# Fitting a minibinder to an ArsR-type helix-turn-helix protein

A tyrosine in a loop at the very end of the target chain is the landmark of this site. Beside it lies a helical surface of leucines and valine, bordered by charged residues. The target is an HTH ArsR-type domain-containing protein from Bacillota, and the binder is an 81-residue minibinder that faces it with helices 1 and 3.

Target sequence: METMLDTATQEKVNVYLPKNSALSALADFFSAFSDVTRAKIICALSLSEMCVTDLSKTLDLNQTTLSHQLKMLKVQNVVEDRREGKVVYYKLKDNRVEDVLLAGVKCLGY

Starting binder sequence: GEAMRAAISRLKDLVMEFKALDFRVETEAEKRELARLKREIRRRADRLKRTAEGEDRALVAWLKGLAMKSRRAQAYERLYN

The two are predicted to dock like this:
Amino acid sequence: METMLDTATQEKVNVYLPKNSALSALADFFSAFSDVTRAKIICALSLSEMCVTDLSKTLDLNQTTLSHQLKMLKVQNVVEDRREGKVVYYKLKDNRVEDVLLAGVKCLGY
Amino acid sequence: GEAMRAAISRLKDLVMEFKALDFRVETEAEKRELARLKREIRRRADRLKRTAEGEDRALVAWLKGLAMKSRRAQAYERLYN
Repeated sequence: METMLDTATQEKVNVYLPKNSALSALADFFSAFSDVTRAKIICALSLSEMCVTDLSKTLDLNQTTLSHQLKMLKVQNVVEDRREGKVVYYKLKDNRVEDVLLAGVKCLGY
Repeated sequence: GEAMRAAISRLKDLVMEFKALDFRVETEAEKRELARLKREIRRRADRLKRTAEGEDRALVAWLKGLAMKSRRAQAYERLYN
């Protein structure tokens, strides 16, 4: 079967393409941003840490939906929590998450 | 329209510059510059909010918030009027 790439170019691609484990980790990270509800949560948390009640009022989303999404974001290492008494607060795990959002905004033509 | 998008793009660039400086600010000159950037971002964002609508207005508000939340820059703003 004939391909459109010459052999030299194919070799360079094979050498420089990241390994599947690195690409899988990258894909998992970006999946956090691929849902509008998670994007809303990330944007709100970029401005202040919040508990589920704060997020529910801010985003007009029910607490069951938020709890599920926050659990997913924790697994993806996008947010972290801390307990203060009986209340659990969430924040972005790394301020660099804001930079990802800003890069996305730039890609959208801003 | 195109003018609004260009103005928002310039605001975004200022916010990115602000965040980078805020991360590493050390010298008196850098503290003064951080304060200046914060004021410039506030001024531009407030002006844009007067005419921006819908999603553009929300984006401007969010961009403003990213800079205005910095307590360090707020302190420098008061110090270096």

All structures and outcomes here are computed, not measured, and real binding may differ. Replacements are always in the binder, and each variant is compared with the baseline, the best design up to that point.

## The faces of helices 1 and 3

Leu63, in helix 3, only grazes target Leu102. Does Leu63→Lys compromise predicted binding? Yes, severely. No reliable complex emerges, perhaps because a charge is unwelcome beside this hydrophobic surface.

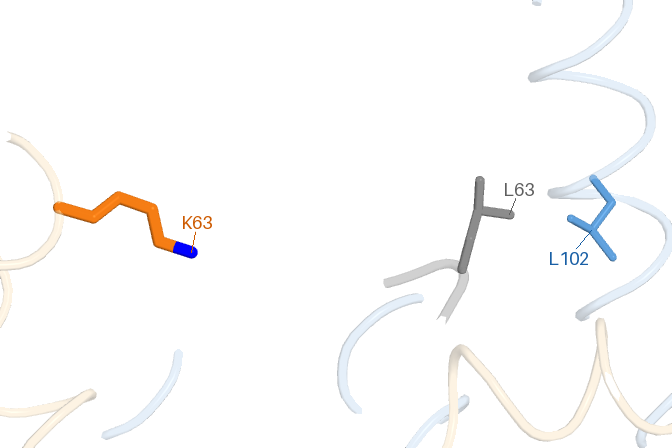
Leu63→Lys near target Leu102, overlaid on the baseline pose, with the old side chain gray, the new one orange and target residues blue. Each close-up shows one of several predicted models, with close polar atoms joined by dashes; the text goes by what most predictions agree on, which may be fewer bonds.

Ser9, in helix 1, rests against target Tyr110 and hydrogen-bonds to its backbone. Is Ser9→Gln predicted to be enhancing, neutral or detrimental? Detrimental. The binder's placement becomes uncertain; glutamine may be too long for this close approach.

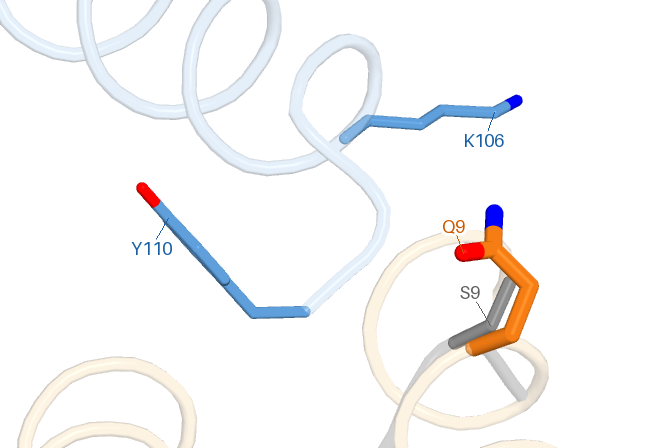
Ser9→Gln with target Lys106 and Tyr110.

In helix 1, Ile8 leans on target Tyr110, while Lys19 touches target Leu102 and forms salt bridges with Glu98 and Asp99. Will Ile8→Leu/Lys19→His/Leu63→Asn let the binder engage more strongly? No, far less strongly in the prediction, with no dependable pose. Mostly neutral histidine would pair poorly with those acids, though any of the replacements could contribute.

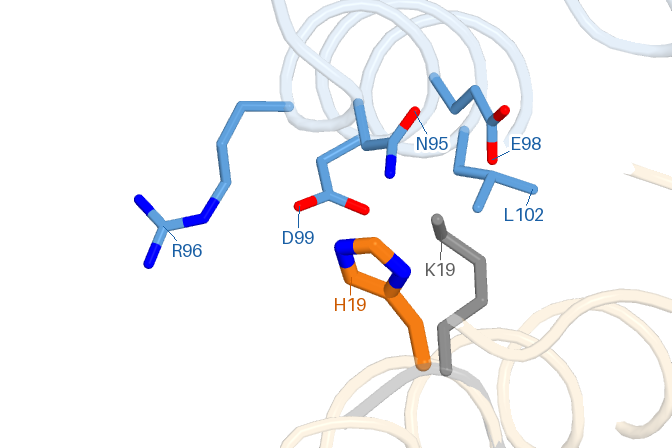
Lys19→His, overlaid on the baseline pose, with target Glu98, Asp99 and Leu102.

In helix 3, Leu66 covers target Glu98 and Leu102. Lys69 hydrogen-bonds to the target's Ser46 backbone, touches Leu47 and pairs with Glu98. Is predicted binding lost with Leu63→Arg/Leu66→Lys/Lys69→Glu? Yes, it declines sharply, and no clear arrangement remains. Charging the leucine positions and setting an acid opposite target Glu98 are both plausible causes.

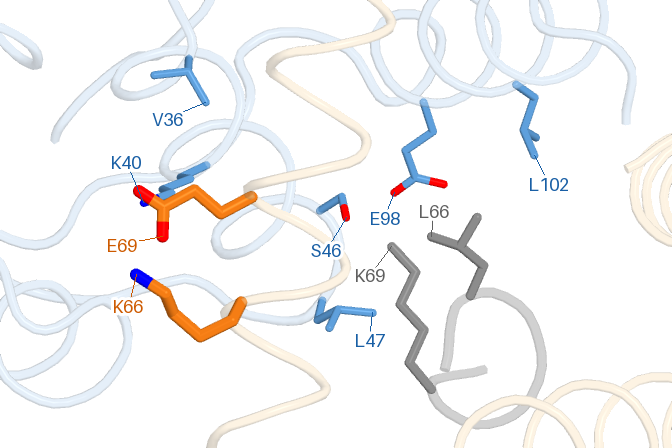
Leu66→Lys/Lys69→Glu, overlaid on the baseline pose, with target Ser46, Leu47, Glu98 and Leu102.

## Helix 3, from the terminal tyrosine to the leucine patch

Asp56, in helix 3, hydrogen-bonds to target Tyr110. Should Asp56→Glu be considered a downgrade? No, it is a large predicted upgrade and becomes the baseline. Glu56 keeps the hydrogen bond and also lies against the tyrosine. Its extra methylene probably provides the reach to do both.

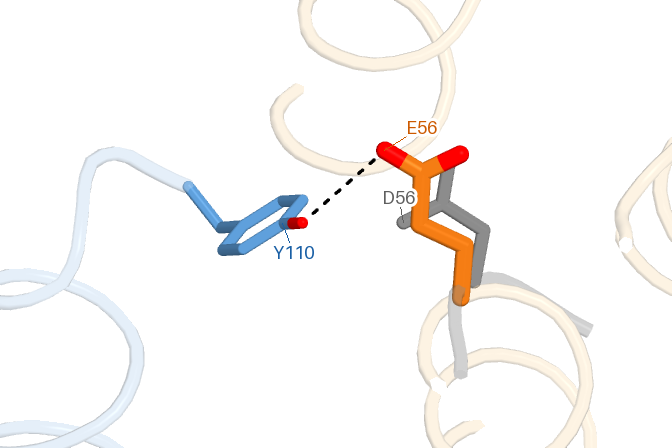
Asp56→Glu with target Tyr110.

Gly65, in helix 3, skims target Leu47, and neighboring Leu66 now meets target Ser46 as well as Glu98 and Leu102. Is binding preserved in Gly65→Asn/Leu66→Arg/Lys69→Pro? No, it is predicted to fall steeply, leaving no trustworthy pose. Proline cannot form Lys69's salt bridge and may disturb the helix, but its share of the loss is unknown.

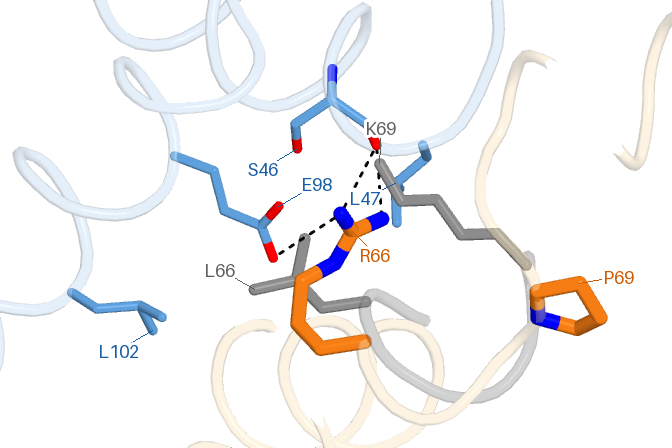
Leu66→Arg/Lys69→Pro with target Ser46, Leu47, Glu98 and Leu102.

Leu59, in helix 3, nestles against target Val105 and Tyr110. Does Leu59→Phe/Leu63→Met/Lys69→His compromise predicted binding? Yes, heavily. The complex is unresolved; crowding at position 59 or the loss of Lys69's charge could be responsible.

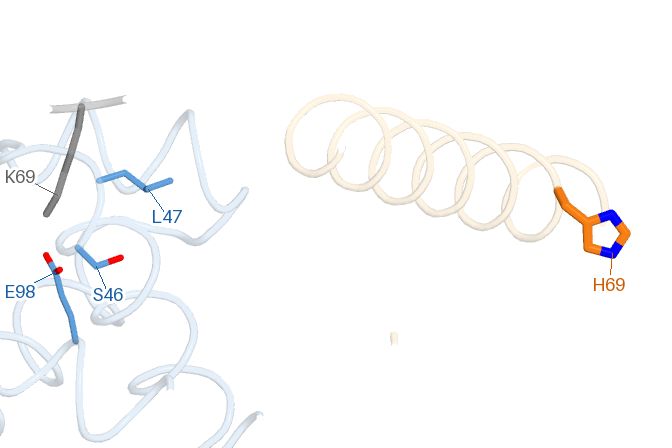
Lys69→His, overlaid on the baseline pose, with target Ser46, Leu47 and Glu98.

Ser9 and Leu59 both adjoin target Tyr110, and Gly65 sits close to target Leu47. How does Ser9→Arg/Leu59→Phe/Gly65→His rate for predicted affinity? Strongly detrimental, with no convincing placement. Every replacement adds bulk, which a close fit may not accommodate.

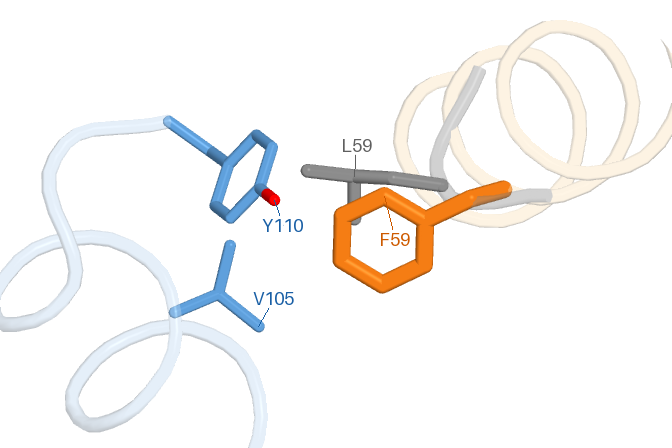
Leu59→Phe with target Val105 and Tyr110.

## Around target Lys106, and out to helix 2

Lys12, in helix 1, lies along target Lys106 and Tyr110 and hydrogen-bonds to the tyrosine's backbone. Will Lys12→Arg strengthen engagement? No, predicted binding is much weaker and the pose unreliable. The charge is unchanged, and the contacts offer no clear explanation.

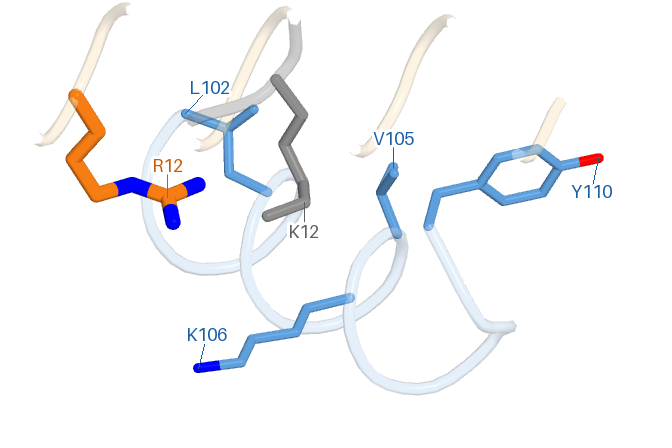
Lys12→Arg, overlaid on the baseline pose, with target Lys106 and Tyr110.

Is binding lost with Lys12→Val at the same position? No, it is predicted to be about the same, and the baseline stays. Val12 still touches target Lys106, but it and Glu56 lose hold of Tyr110. Meanwhile target Lys106 gains a hydrogen bond from binder Ser9 and a salt bridge with binder Asp13, which may compensate.

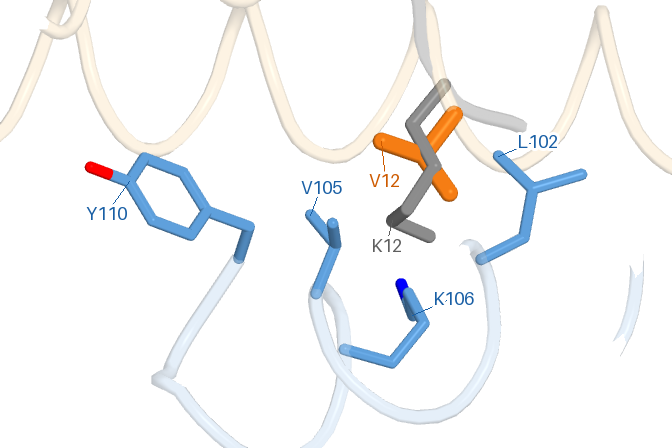
Lys12→Val with target Val105, Lys106 and Tyr110.

Lys49, in helix 2, has no lasting contact with the target. Would Lys49→Met count as a downgrade? Yes, a predicted downgrade. Met49 also stays clear of the target, yet Glu56 loses its hydrogen bond and packing with target Tyr110. The effect seems indirect, and since the valine variant tolerates the same loss, this is at most a partial explanation.

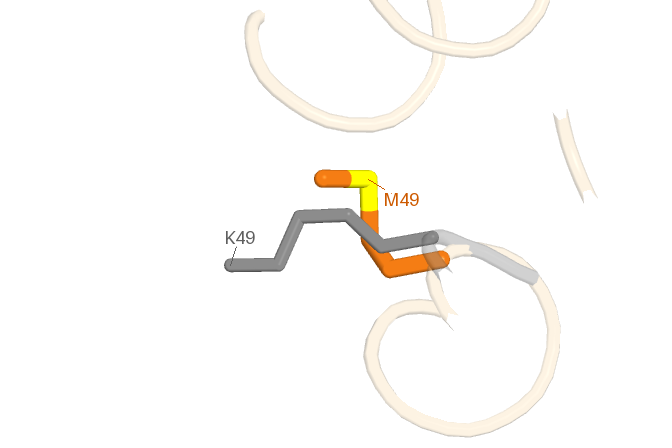
Lys49→Met, with no target residue near enough to draw.

Lys12, Glu56 and Leu59 all touch target Tyr110. Does binding survive Lys12→Asp/Glu56→Met/Leu59→Phe? It is greatly reduced in the prediction, with no settled pose. Changing so much of the tyrosine's surroundings probably disrupts its polar and nonpolar contacts together.

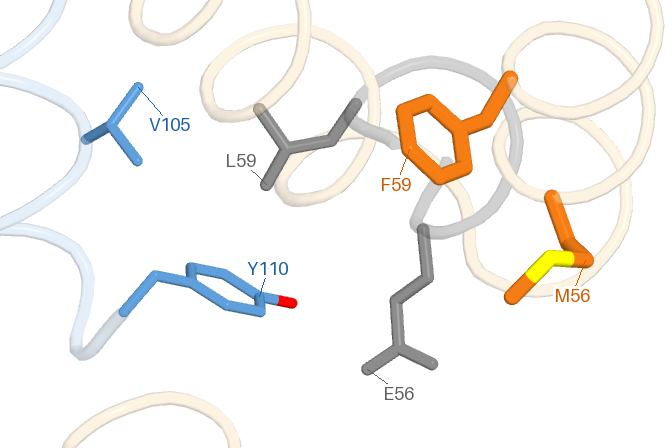
Glu56→Met/Leu59→Phe, overlaid on the baseline pose, with target Val105 and Tyr110.

Lys12 and Leu59 flank target Tyr110, while Leu66 covers target Leu102. Does Lys12→Met/Leu59→Trp/Leu66→Arg compromise predicted binding? Yes, badly, and the binder finds no definite position. A large ring at 59 or a charge at 66 may be the obstacle, but neither is tested alone.

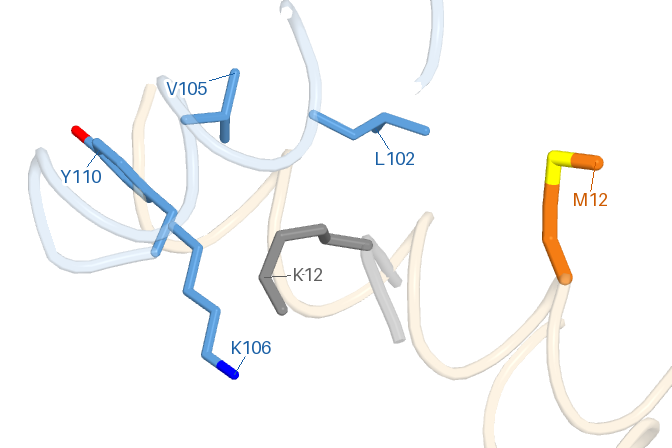
Lys12→Met, overlaid on the baseline pose, with target Val105, Lys106 and Tyr110.

## The acidic rim and the hydrophobic center

Lys69 links the target's Ser46 backbone, Leu47 and Glu98. Is Lys69→Gln expected to enhance affinity, leave it unchanged or harm it? To harm it greatly. Gln69 retains only the contact with target Leu47, and Leu66 no longer meets target Glu98. The salt bridge and backbone hydrogen bond therefore appear to secure this end of the interface.

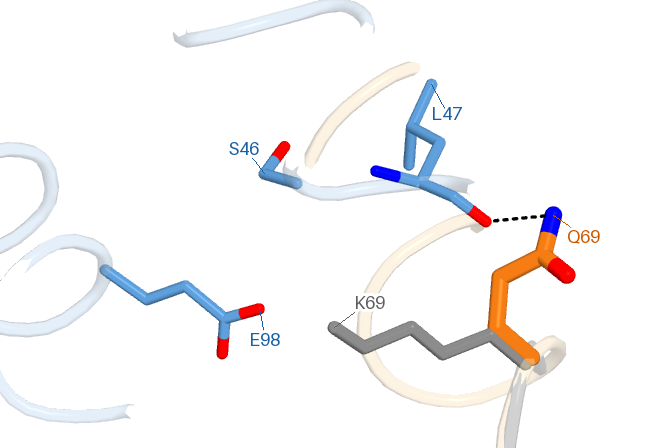
Lys69→Gln with target Ser46, Leu47 and Glu98.

Leu59 fits against target Val105 and Tyr110. Will Leu59→Met make the binder hold more tightly? No, much less tightly by prediction, with no credible pose. Methionine is also hydrophobic, so leucine's branched shape seems to matter, consistent with the poor results of variants carrying rings here.

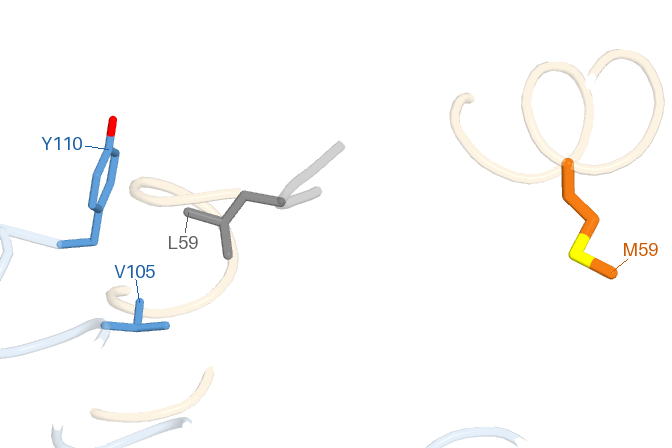
Leu59→Met, overlaid on the baseline pose, with target Val105 and Tyr110.

Trp62, in helix 3, spans target Cys43, Leu47, Leu101 and Leu102 and hydrogen-bonds to Ser46; Ile8 borders target Tyr110, and Lys69 pairs with target Glu98. Is binding lost with Ile8→Phe/Trp62→Phe/Lys69→Gln? Yes, predicted binding drops sharply and the pose is uncertain. Phenylalanine lacks tryptophan's hydrogen-bonding NH, but Lys69→Gln could account for the drop by itself.

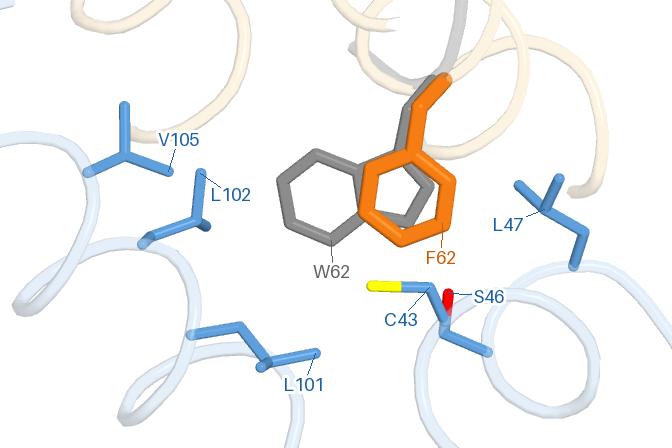
Trp62→Phe, overlaid on the baseline pose, with target Cys43, Ser46, Leu47, Leu101 and Leu102.

Lys12 contacts target Lys106 and Tyr110, whereas Phe23 in helix 1 and Glu53 in a loop make no persistent target contact. Is Lys12→Arg/Phe23→Gln/Glu53→Gly a downgrade? No, it is a predicted upgrade, and this variant becomes the baseline.

Arg12 keeps the lysine's contacts despite the like charge of nearby target Lys106, and Gln23 brushes target Asn95 and Asp99. Binder Val15 now reaches target Leu102, and Lys69 settles against target Ser46. Because Lys12→Arg fares poorly alone, the gain presumably depends on one or both accompanying replacements.

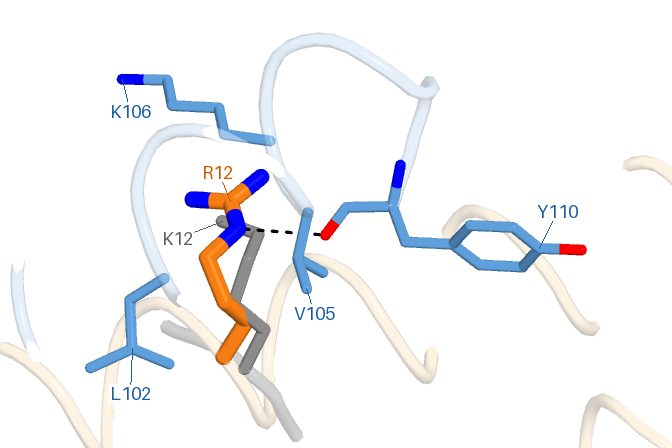
Lys12→Arg with target Leu102, Val105, Lys106 and Tyr110.

In helix 1, Arg5 hydrogen-bonds to the target's Leu108 backbone and lies over Gly109 and Tyr110, while Val15 touches target Leu102. Trp62 covers the target's leucine patch. Is binding preserved in Arg5→Met/Val15→Phe/Trp62→Leu? No, it is predicted to be far weaker, without a reliable complex. Lost hydrogen bonds, crowding at 15 and reduced coverage at 62 could all contribute.

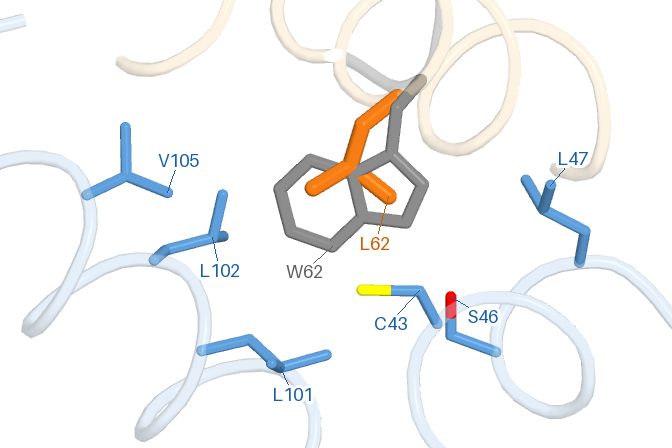
Trp62→Leu with target Cys43, Ser46, Leu47, Leu101 and Leu102.

Leu63 still only grazes target Leu102. Does Leu63→Ile compromise predicted binding? No, it roughly matches the baseline, which is retained. Ile63 makes the same glancing contact, although Val15 slips away from target Leu102. Together with the lysine result, this suggests that a similar hydrophobic side chain suffices here.

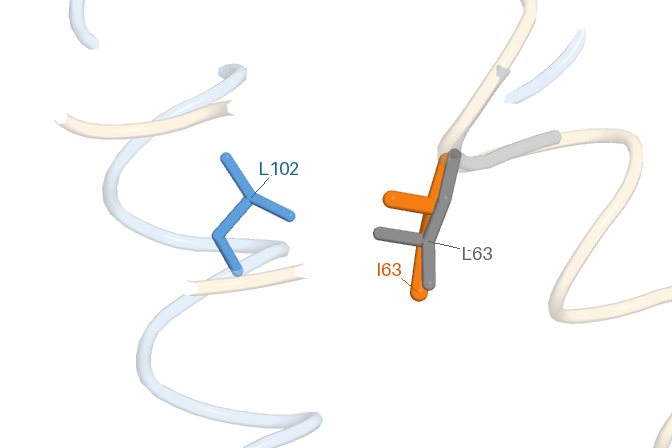
Leu63→Ile with target Leu102.

## The whole interface

The best design carries Lys12→Arg/Phe23→Gln/Glu53→Gly/Asp56→Glu. Its interface is confidently modelled, and its predicted binding is far better than the starting design's.

Final binder sequence: GEAMRAAISRLRDLVMEFKALDQRVETEAEKRELARLKREIRRRADRLKRTAGGEERALVAWLKGLAMKSRRAQAYERLYN

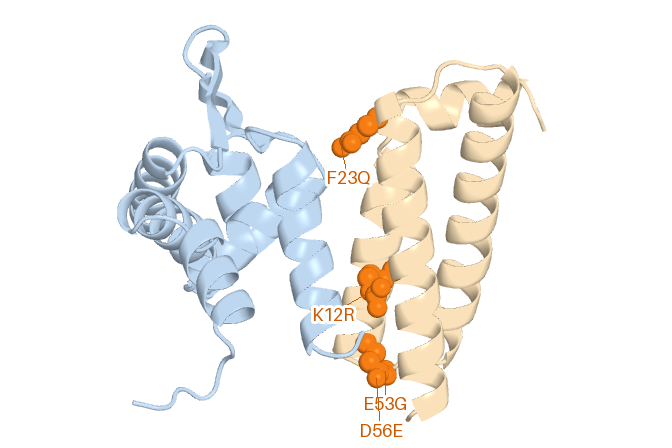
The final complex, with the target pale blue, the binder pale orange and side chains that differ from the start as orange spheres.

What does this target want from a binder? Around target Tyr110, the predictions favor glutamate over aspartate at binder position 56, leucine at 59 and a small serine at 9, with Arg5 and Ile8 completing the enclosure. Position 12 depends on context: valine matches lysine, while arginine succeeds only alongside the replacements at 23 and 53.

Over the target's leucines, the favored designs keep hydrophobic Val15, Met16, Trp62 and Leu66, with leucine or isoleucine at 63. At the acidic rim they keep Lys69 for target Glu98 and the Ser46 backbone, and Lys19 for target Glu98 and Asp99. Of these positions, only 63 and 69 are tested singly.

The predictions discourage charge at 63, loss of the lysine at 69, methionine at 59 and longer side chains at 9. Less directly, they also argue against rings at 59, charge at 66 and smaller replacements for Trp62.